Editing a nanobody against a PKD domain-containing protein

A tryptophan on a loop was the most distinctive residue of this site, sharing the surface with a phenylalanine, several serines, a glutamate and two arginines. The target was a PKD domain-containing protein from the bacterial division WOR-3, and the binder was a nanobody. Every structure and binding outcome here was predicted by computation, and none was measured.

The target sequence was: MSIRRAWRAGVLVLLGACEMAGPLGGENHRPWSPAVSGPSAALVGERLEFSVVVFDPDGDRVRVFVAWGDGDTSDYGEFVFSGAEVIFEHSYREPGTFSISARCHDLEPKFSDWSRPRAVSVTRP

The starting nanobody was: DVQLQASGGGSVQAGGSLRLSCVASQNIDSIDVMGWYRQVPGSQRERVALINSRNTAYAGSVEGRFTISRDNAKNSIYLQMNNLKPEDSAVYYCRALGDNKYWGQGTQVTVSS

Co-folded model of the target and the binder:
């Protein structure tokens, strides 16, 4: 299983070895999980705007990836500095409750954990 | 709606300290990110410090001198500003990001040489 697939699946698929823990040394300077802000309720077809704030303990540049919970994902954003607010837009095509999560990575790359899931309840107009 | 009330600005000499406060009208446990921005006339608002439930982030120009903190019981965040410099002079704004985006009214900080 490739590292690229772990990013897209919304779940970090760790290799069967303890590879990630060992090579990173005594200080794990991964970006911290981003924070996702935006509406918790929406109508089908409504264009929604979400803010994703990034955090990196070393102040490194990171870029963001969003899983929308409906099978779609965002493209990667541009690399930005810690504390940046990155705006993403999305529309849901079906009613339901969807869990939105985001993660980021720095230039090495080192990957953050996924953000705390954010629920969006989508209803028909 | 969340209303944000910022206070604690004022005039100090270089090297001095100030503590800004921002009180939210609602429980800040449900607000994803809060923080401080600043603006000098003719410039865009600049990020100063942000905080969520687990992490903080600082602008490079203030790191080591400013500390952001939160007190959920008082629905407040704070910015402790130490070793102030004339270039820290600005209007400071509180910001909250949750279901919606909110700005507080600014509080003026003036640092004289």

Residues were numbered sequentially along each chain, without an antibody scheme. Each trial edited the template, meaning the best design so far, and was judged against it.

Trial 1, D32Q+L50Q+L97Q+D99V, was predicted to bind worse. In the template, Asp32 in CDR1 and Asp99 in CDR3 both formed salt bridges with target Arg118, while Leu50 and Leu97 lay against target Gly83 and Glu85, respectively. The variant could not be placed reliably, and no single edit could be blamed.

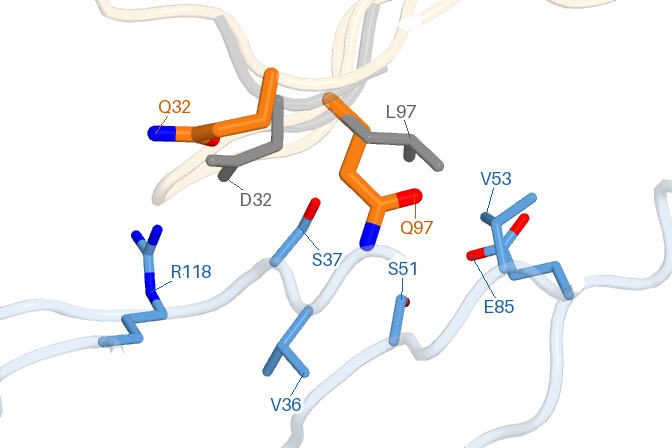
D32Q and L97Q are overlaid on the earlier pose near target Ser37, Glu85 and Arg118, with old side chains gray, new ones orange and target residues blue. Only one of the repeated predictions is pictured each time, with dashes for its possible hydrogen bonds; the text counts only contacts that most of the models share.

In trial 2, R95H was predicted to be damaging. Arg95 in CDR3 had made a salt bridge with target Glu85, and with histidine no dependable pose emerged. Shorter and mostly uncharged, histidine probably could not sustain that pairing.

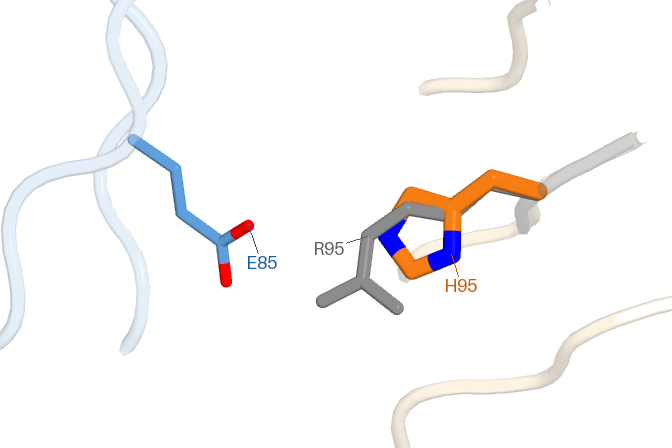
R95H is overlaid on the earlier pose beside target Glu85.

Trial 3 brought N55G+A57N+L97W+D99Q, which was predicted to bind far better. In CDR2, Gly55 gave up the asparagine's packing against target Trp32 and Phe55, only grazing the tryptophan, while Asn57 stayed against Phe55 and added hydrogen bonds to target Ser82. In CDR3, Trp97 lost a backbone hydrogen bond to target Ser37 but covered target Val53 as well as Glu85. Gln99 traded the aspartate's links to target Ser40 and Arg118 for hydrogen bonds to the backbone of target Gly38.

CDR1 shifted too: Asp32 left target Ser37 for Ala35 and Arg116, and Val33 moved from target Val53 to Phe55. Broader packing and new hydrogen bonds plausibly helped, but the credit belonged to the set. All four edits entered the template.

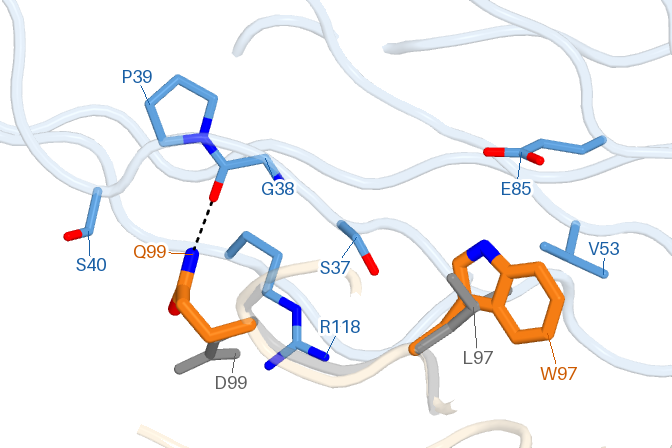
D99Q and L97W appear near target Gly38, Val53 and Glu85, with the old binder laid onto the new pose.

With V33Y, trial 4 was predicted to bind far worse. Binder Val33 had rested on target Phe55, whereas tyrosine lay against target Ala35 and hydrogen-bonded to the backbone of target Ser33. Binder Arg47 and Leu50 lost their packing with target Gly83, and Asn57 its bond to the backbone of target Ser82, suggesting that the large ring displaced the nanobody.

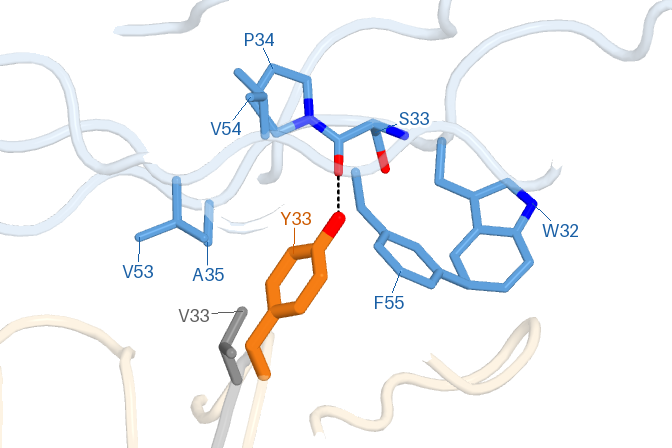
V33Y is shown with target Ser33, Ala35 and Phe55.

T56L, in trial 5, was predicted to bind worse. Either side chain at this CDR2 position only brushed target Trp32. Binder Arg54 gained a salt bridge to target Asp113, but Asn57 lost its bond to the backbone of target Ser82, and Trp97 came off target Glu85. The cost was perhaps indirect.

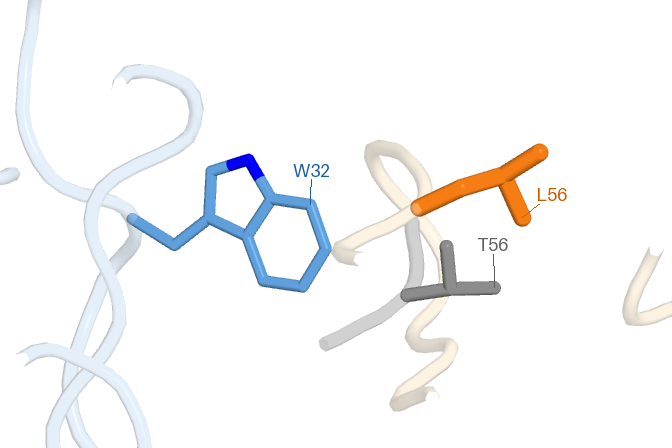
T56L is shown beside target Trp32.

Trial 6 combined S30R+N52D+T56K+Y58D and was predicted to be severely damaging. Binder Asn52 had leaned on target Trp32, while Ser30 and Thr56 made only glancing contacts and Tyr58 no lasting one. The variant had no trustworthy pose, and the effects of its four new charges could not be separated.

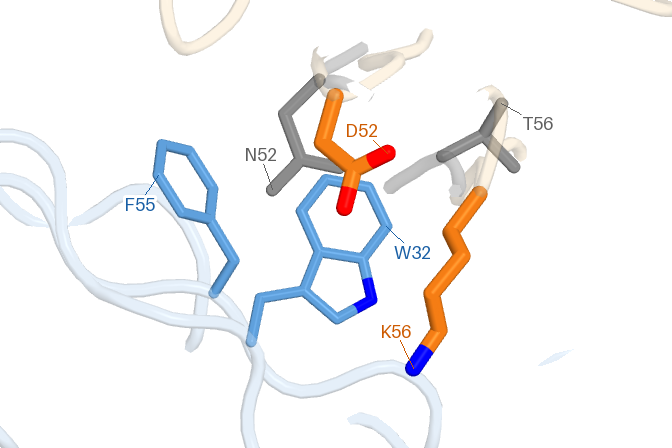
N52D and T56K are shown with target Trp32 and Phe55.

In trial 7, G98V was predicted to bind much worse. The backbone of Gly98 in CDR3 had hydrogen-bonded to target Ser37 and Arg118, and the valine variant found no convincing placement. So close an approach probably depended on glycine's small size or backbone freedom.

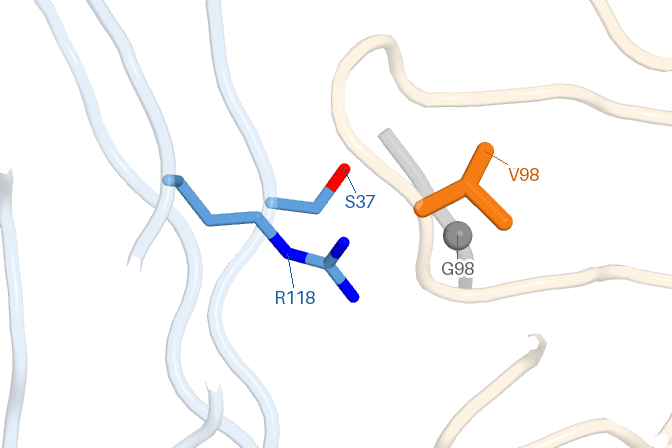
G98V is shown with target Ser37 and Arg118.

A59T, the edit of trial 8, was predicted to be tolerated, with binding about unchanged. Neither residue at this CDR2 position held a steady contact with the target. Binder Trp97 lost its packing against target Glu85 at no evident cost. The edit was not kept.

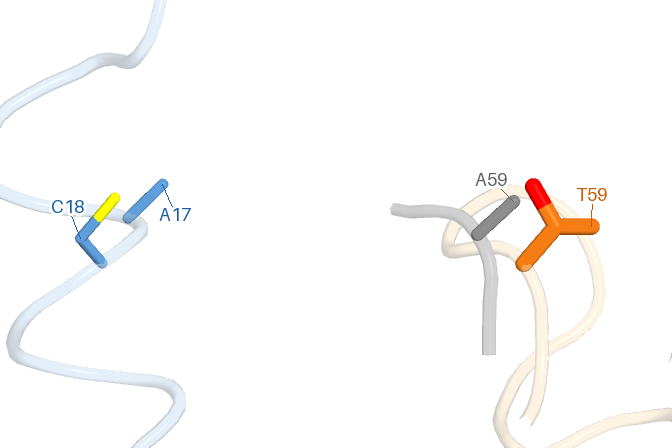
A59T is shown with target Ala17 and Cys18.

Trial 9, D29A+Y58R+A59E+Q99L, was predicted to bind far worse. Of these binder residues only Gln99 had been firmly engaged, through hydrogen bonds to the backbone of target Gly38. Leucine's side chain offered no hydrogen bonding, but with four edits and an uncertain pose the cause stayed open.

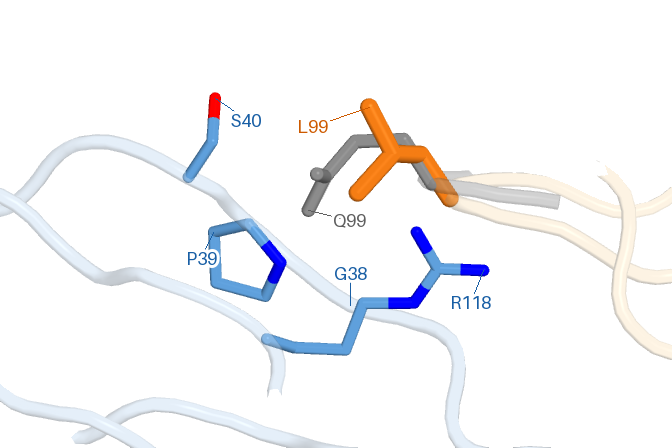
Q99L is shown with target Gly38, Pro39 and Ser40.

For trial 10, G55V was predicted to be highly damaging. Valine packed against target Trp32, which the binder's glycine had only skimmed, and binder Trp97 left target Glu85. Since that same loss had been harmless in trial 8, the contacts did not explain the result. A branched residue may have strained the CDR2 turn.

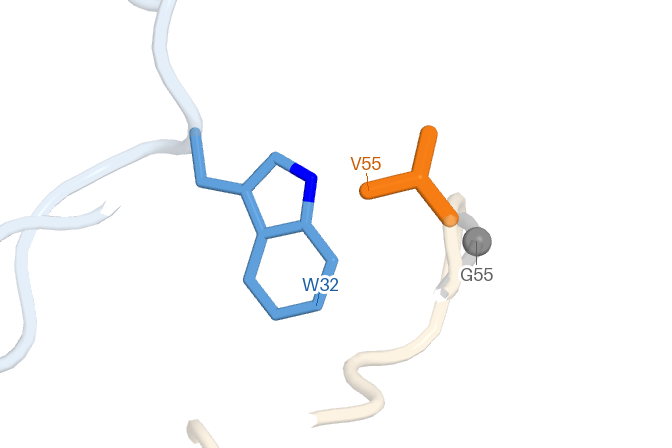
G55V appears beside target Trp32, with the old binder laid onto the new pose.

Trial 11 made D32M, which was predicted to bind far worse. Binder Asp32 had touched target Ala35 and formed salt bridges with both target Arg116 and Arg118. Methionine left the pose unresolved, most likely because the arginine pair had lost its negative partner.

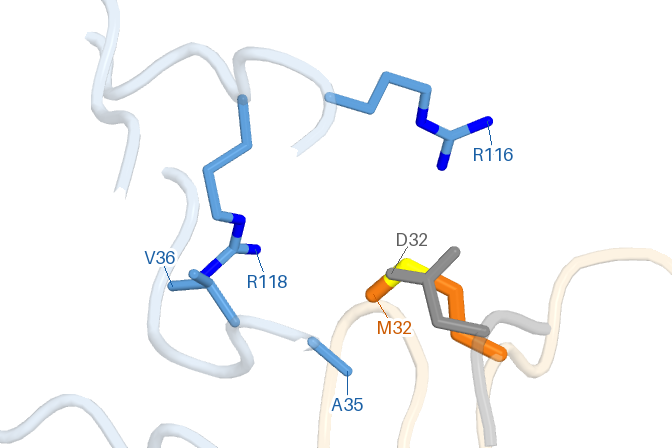
D32M is shown with target Ala35, Arg116 and Arg118.

In trial 12, S30A was predicted to bind about as well as the template. Serine and alanine alike barely reached target Arg116, so this CDR1 hydroxyl seemed to contribute little. The template kept its serine.

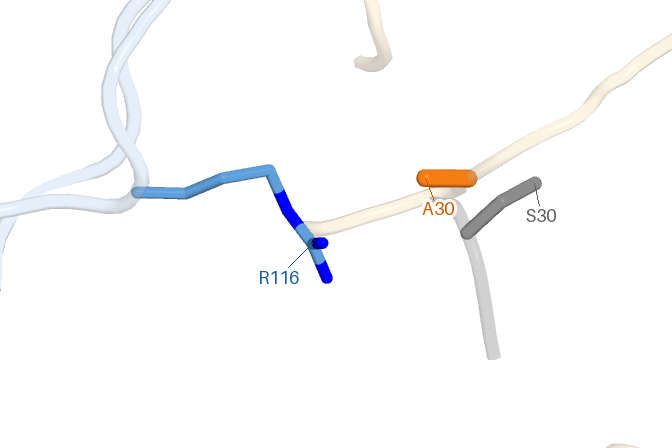
S30A is shown beside target Arg116.

N52L, in trial 13, was predicted to be advantageous. Asn52 in CDR2 had packed only against target Trp32, whereas leucine reached both Trp32 and Phe55. A nonpolar side chain of similar size presumably suited those aromatic rings better than an amide. Although binder Trp97 lost contact with target Glu85, Leu52 joined the template.

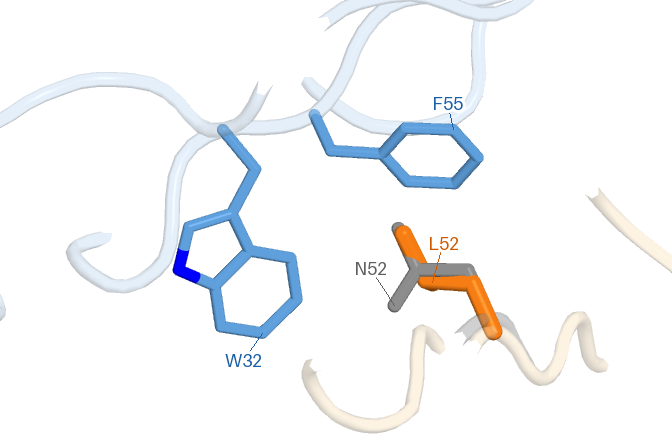
N52L is shown with target Trp32 and Phe55.

Trial 14, D32M+V33L+R54H+R95Y, was predicted to bind much worse. Binder Val33 and Arg54 had rested on target Phe55 and Trp32, while Asp32 and Arg95 had paired with the target's arginines and Glu85. No reliable pose remained. Removing those salt bridges was a likely cause, as D32M alone had already been predicted to do great harm.

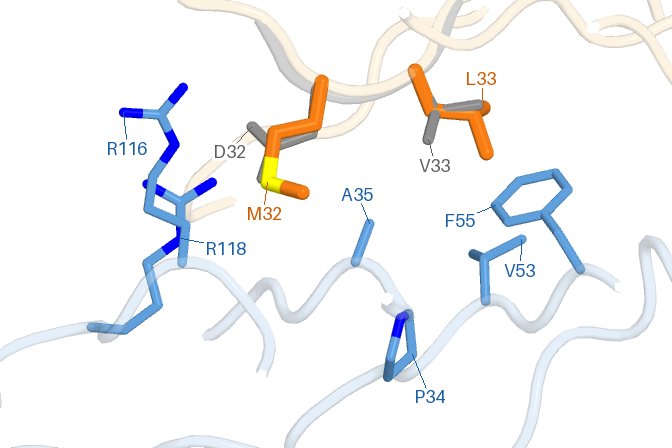
D32M and V33L are overlaid on the earlier pose near target Phe55, Arg116 and Arg118.

With L52R, trial 15 was predicted to bind worse. Arginine kept leucine's contacts with target Trp32 and Phe55 and added hydrogen bonds to target Ser33. However, binder Arg54 came off Trp32, and binder Trp97 lost a hydrogen bond to target Ser51. The new bonds apparently did not repay those losses or the cost of a charge in this nonpolar spot.

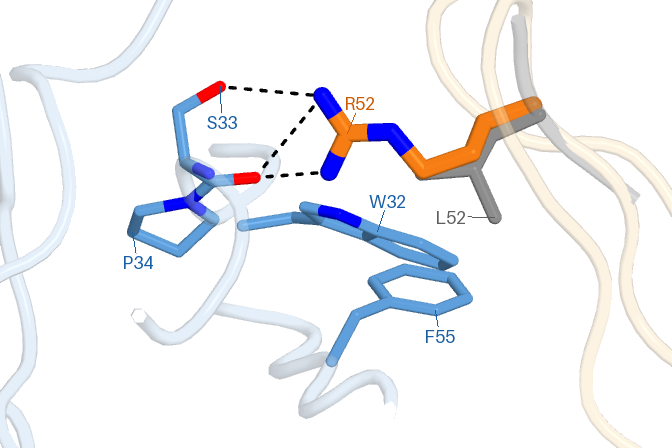
L52R is shown with target Trp32, Ser33 and Phe55.

In trial 16, W97N was predicted to be strongly damaging. The binder's tryptophan had both covered target Val53 and hydrogen-bonded to target Ser51. Asparagine, which gave no credible pose, probably lacked the reach and nonpolar surface to do the same.

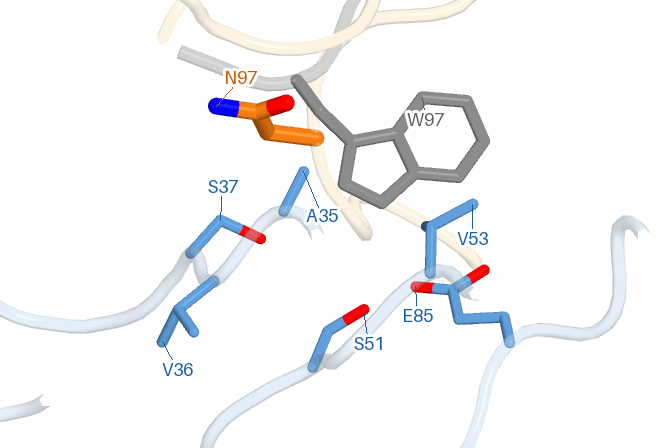
W97N is shown with target Ser51, Val53 and Glu85.

Trial 17, K101V, was predicted to bind better. Lys101 in CDR3 had lain against target Ser51 and formed a salt bridge with target Glu85, while valine merely grazed target Ser37 and Ser51. Elsewhere, framework Arg47 gained a hydrogen bond to the backbone of target Gly83 and binder Asn100 settled against target Gly38, though Asp32 left target Ala35. With binder Arg95 already pairing with Glu85, the lysine may have been dispensable, and a shorter residue may have eased the fit. Val101 was carried forward.

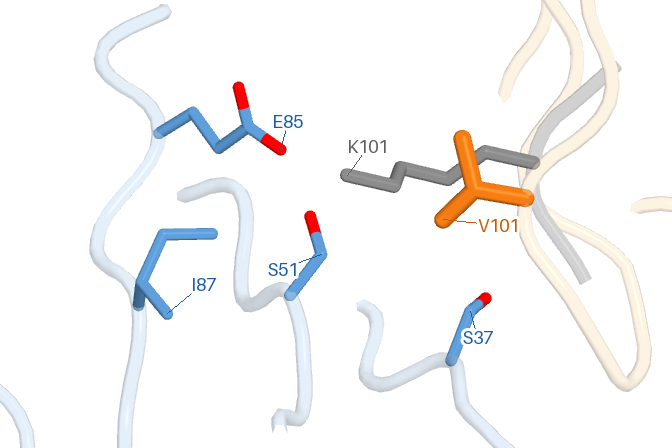
K101V is shown with target Ser37, Ser51 and Glu85.

L50I+R54W+W97V+Q99T, in trial 18, was predicted to bind far worse. All four binder positions had been in contact: Leu50 with target Phe55 and Gly83, Arg54 with Trp32, Trp97 with Ser51 and Val53, and Gln99 with Gly38 and Ser40. The variant could not be positioned with confidence. Losing Trp97 was a reasonable suspect after trial 16, but that edit was not isolated here.

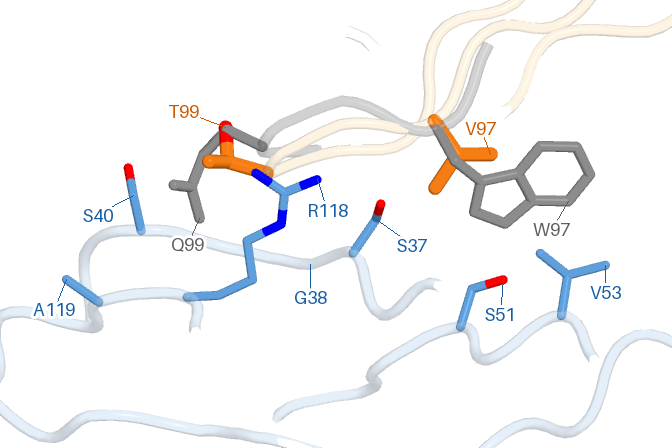
W97V and Q99T are overlaid on the earlier pose near target Gly38, Ser40, Ser51 and Val53.

The best design overall was the template from trial 17, carrying N52L+N55G+A57N+L97W+D99Q+K101V. It was predicted to bind far better than the starting nanobody, with a confidently modelled interface.

Its sequence was: DVQLQASGGGSVQAGGSLRLSCVASQNIDSIDVMGWYRQVPGSQRERVALILSRGTNYAGSVEGRFTISRDNAKNSIYLQMNNLKPEDSAVYYCRAWGQNVYWGQGTQVTVSS

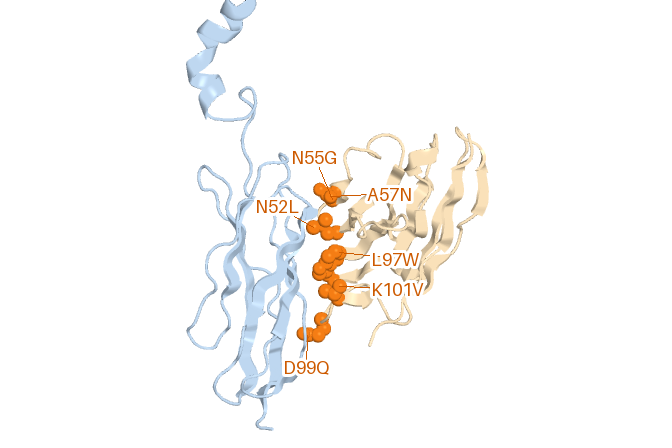
The whole final complex is shown with the target pale blue, the binder pale orange and the side chains that differ from the start as orange spheres.

What the predictions favored against this target began with matched charges: an acidic residue at binder position 32 for target Arg116 and Arg118, and arginine at 95 for target Glu85. Around target Trp32, Val53 and Phe55 they favored nonpolar packing from binder Val33, Leu50 and Leu52, along with the large ring of Trp97, which also bonded to target Ser51. They preferred glycine to valine at binder positions 55 and 98, and valine to lysine at 101. Binder Arg47, Asn57 and Gln99 completed the modelled interface with hydrogen bonds to the target backbone.

The predictions disfavored removing either anchoring charge or shrinking Trp97, as well as placing tyrosine at binder position 33, arginine at 52 or leucine at 56. They also gave reason to judge an edit across the whole interface, since a new local contact often came with losses elsewhere.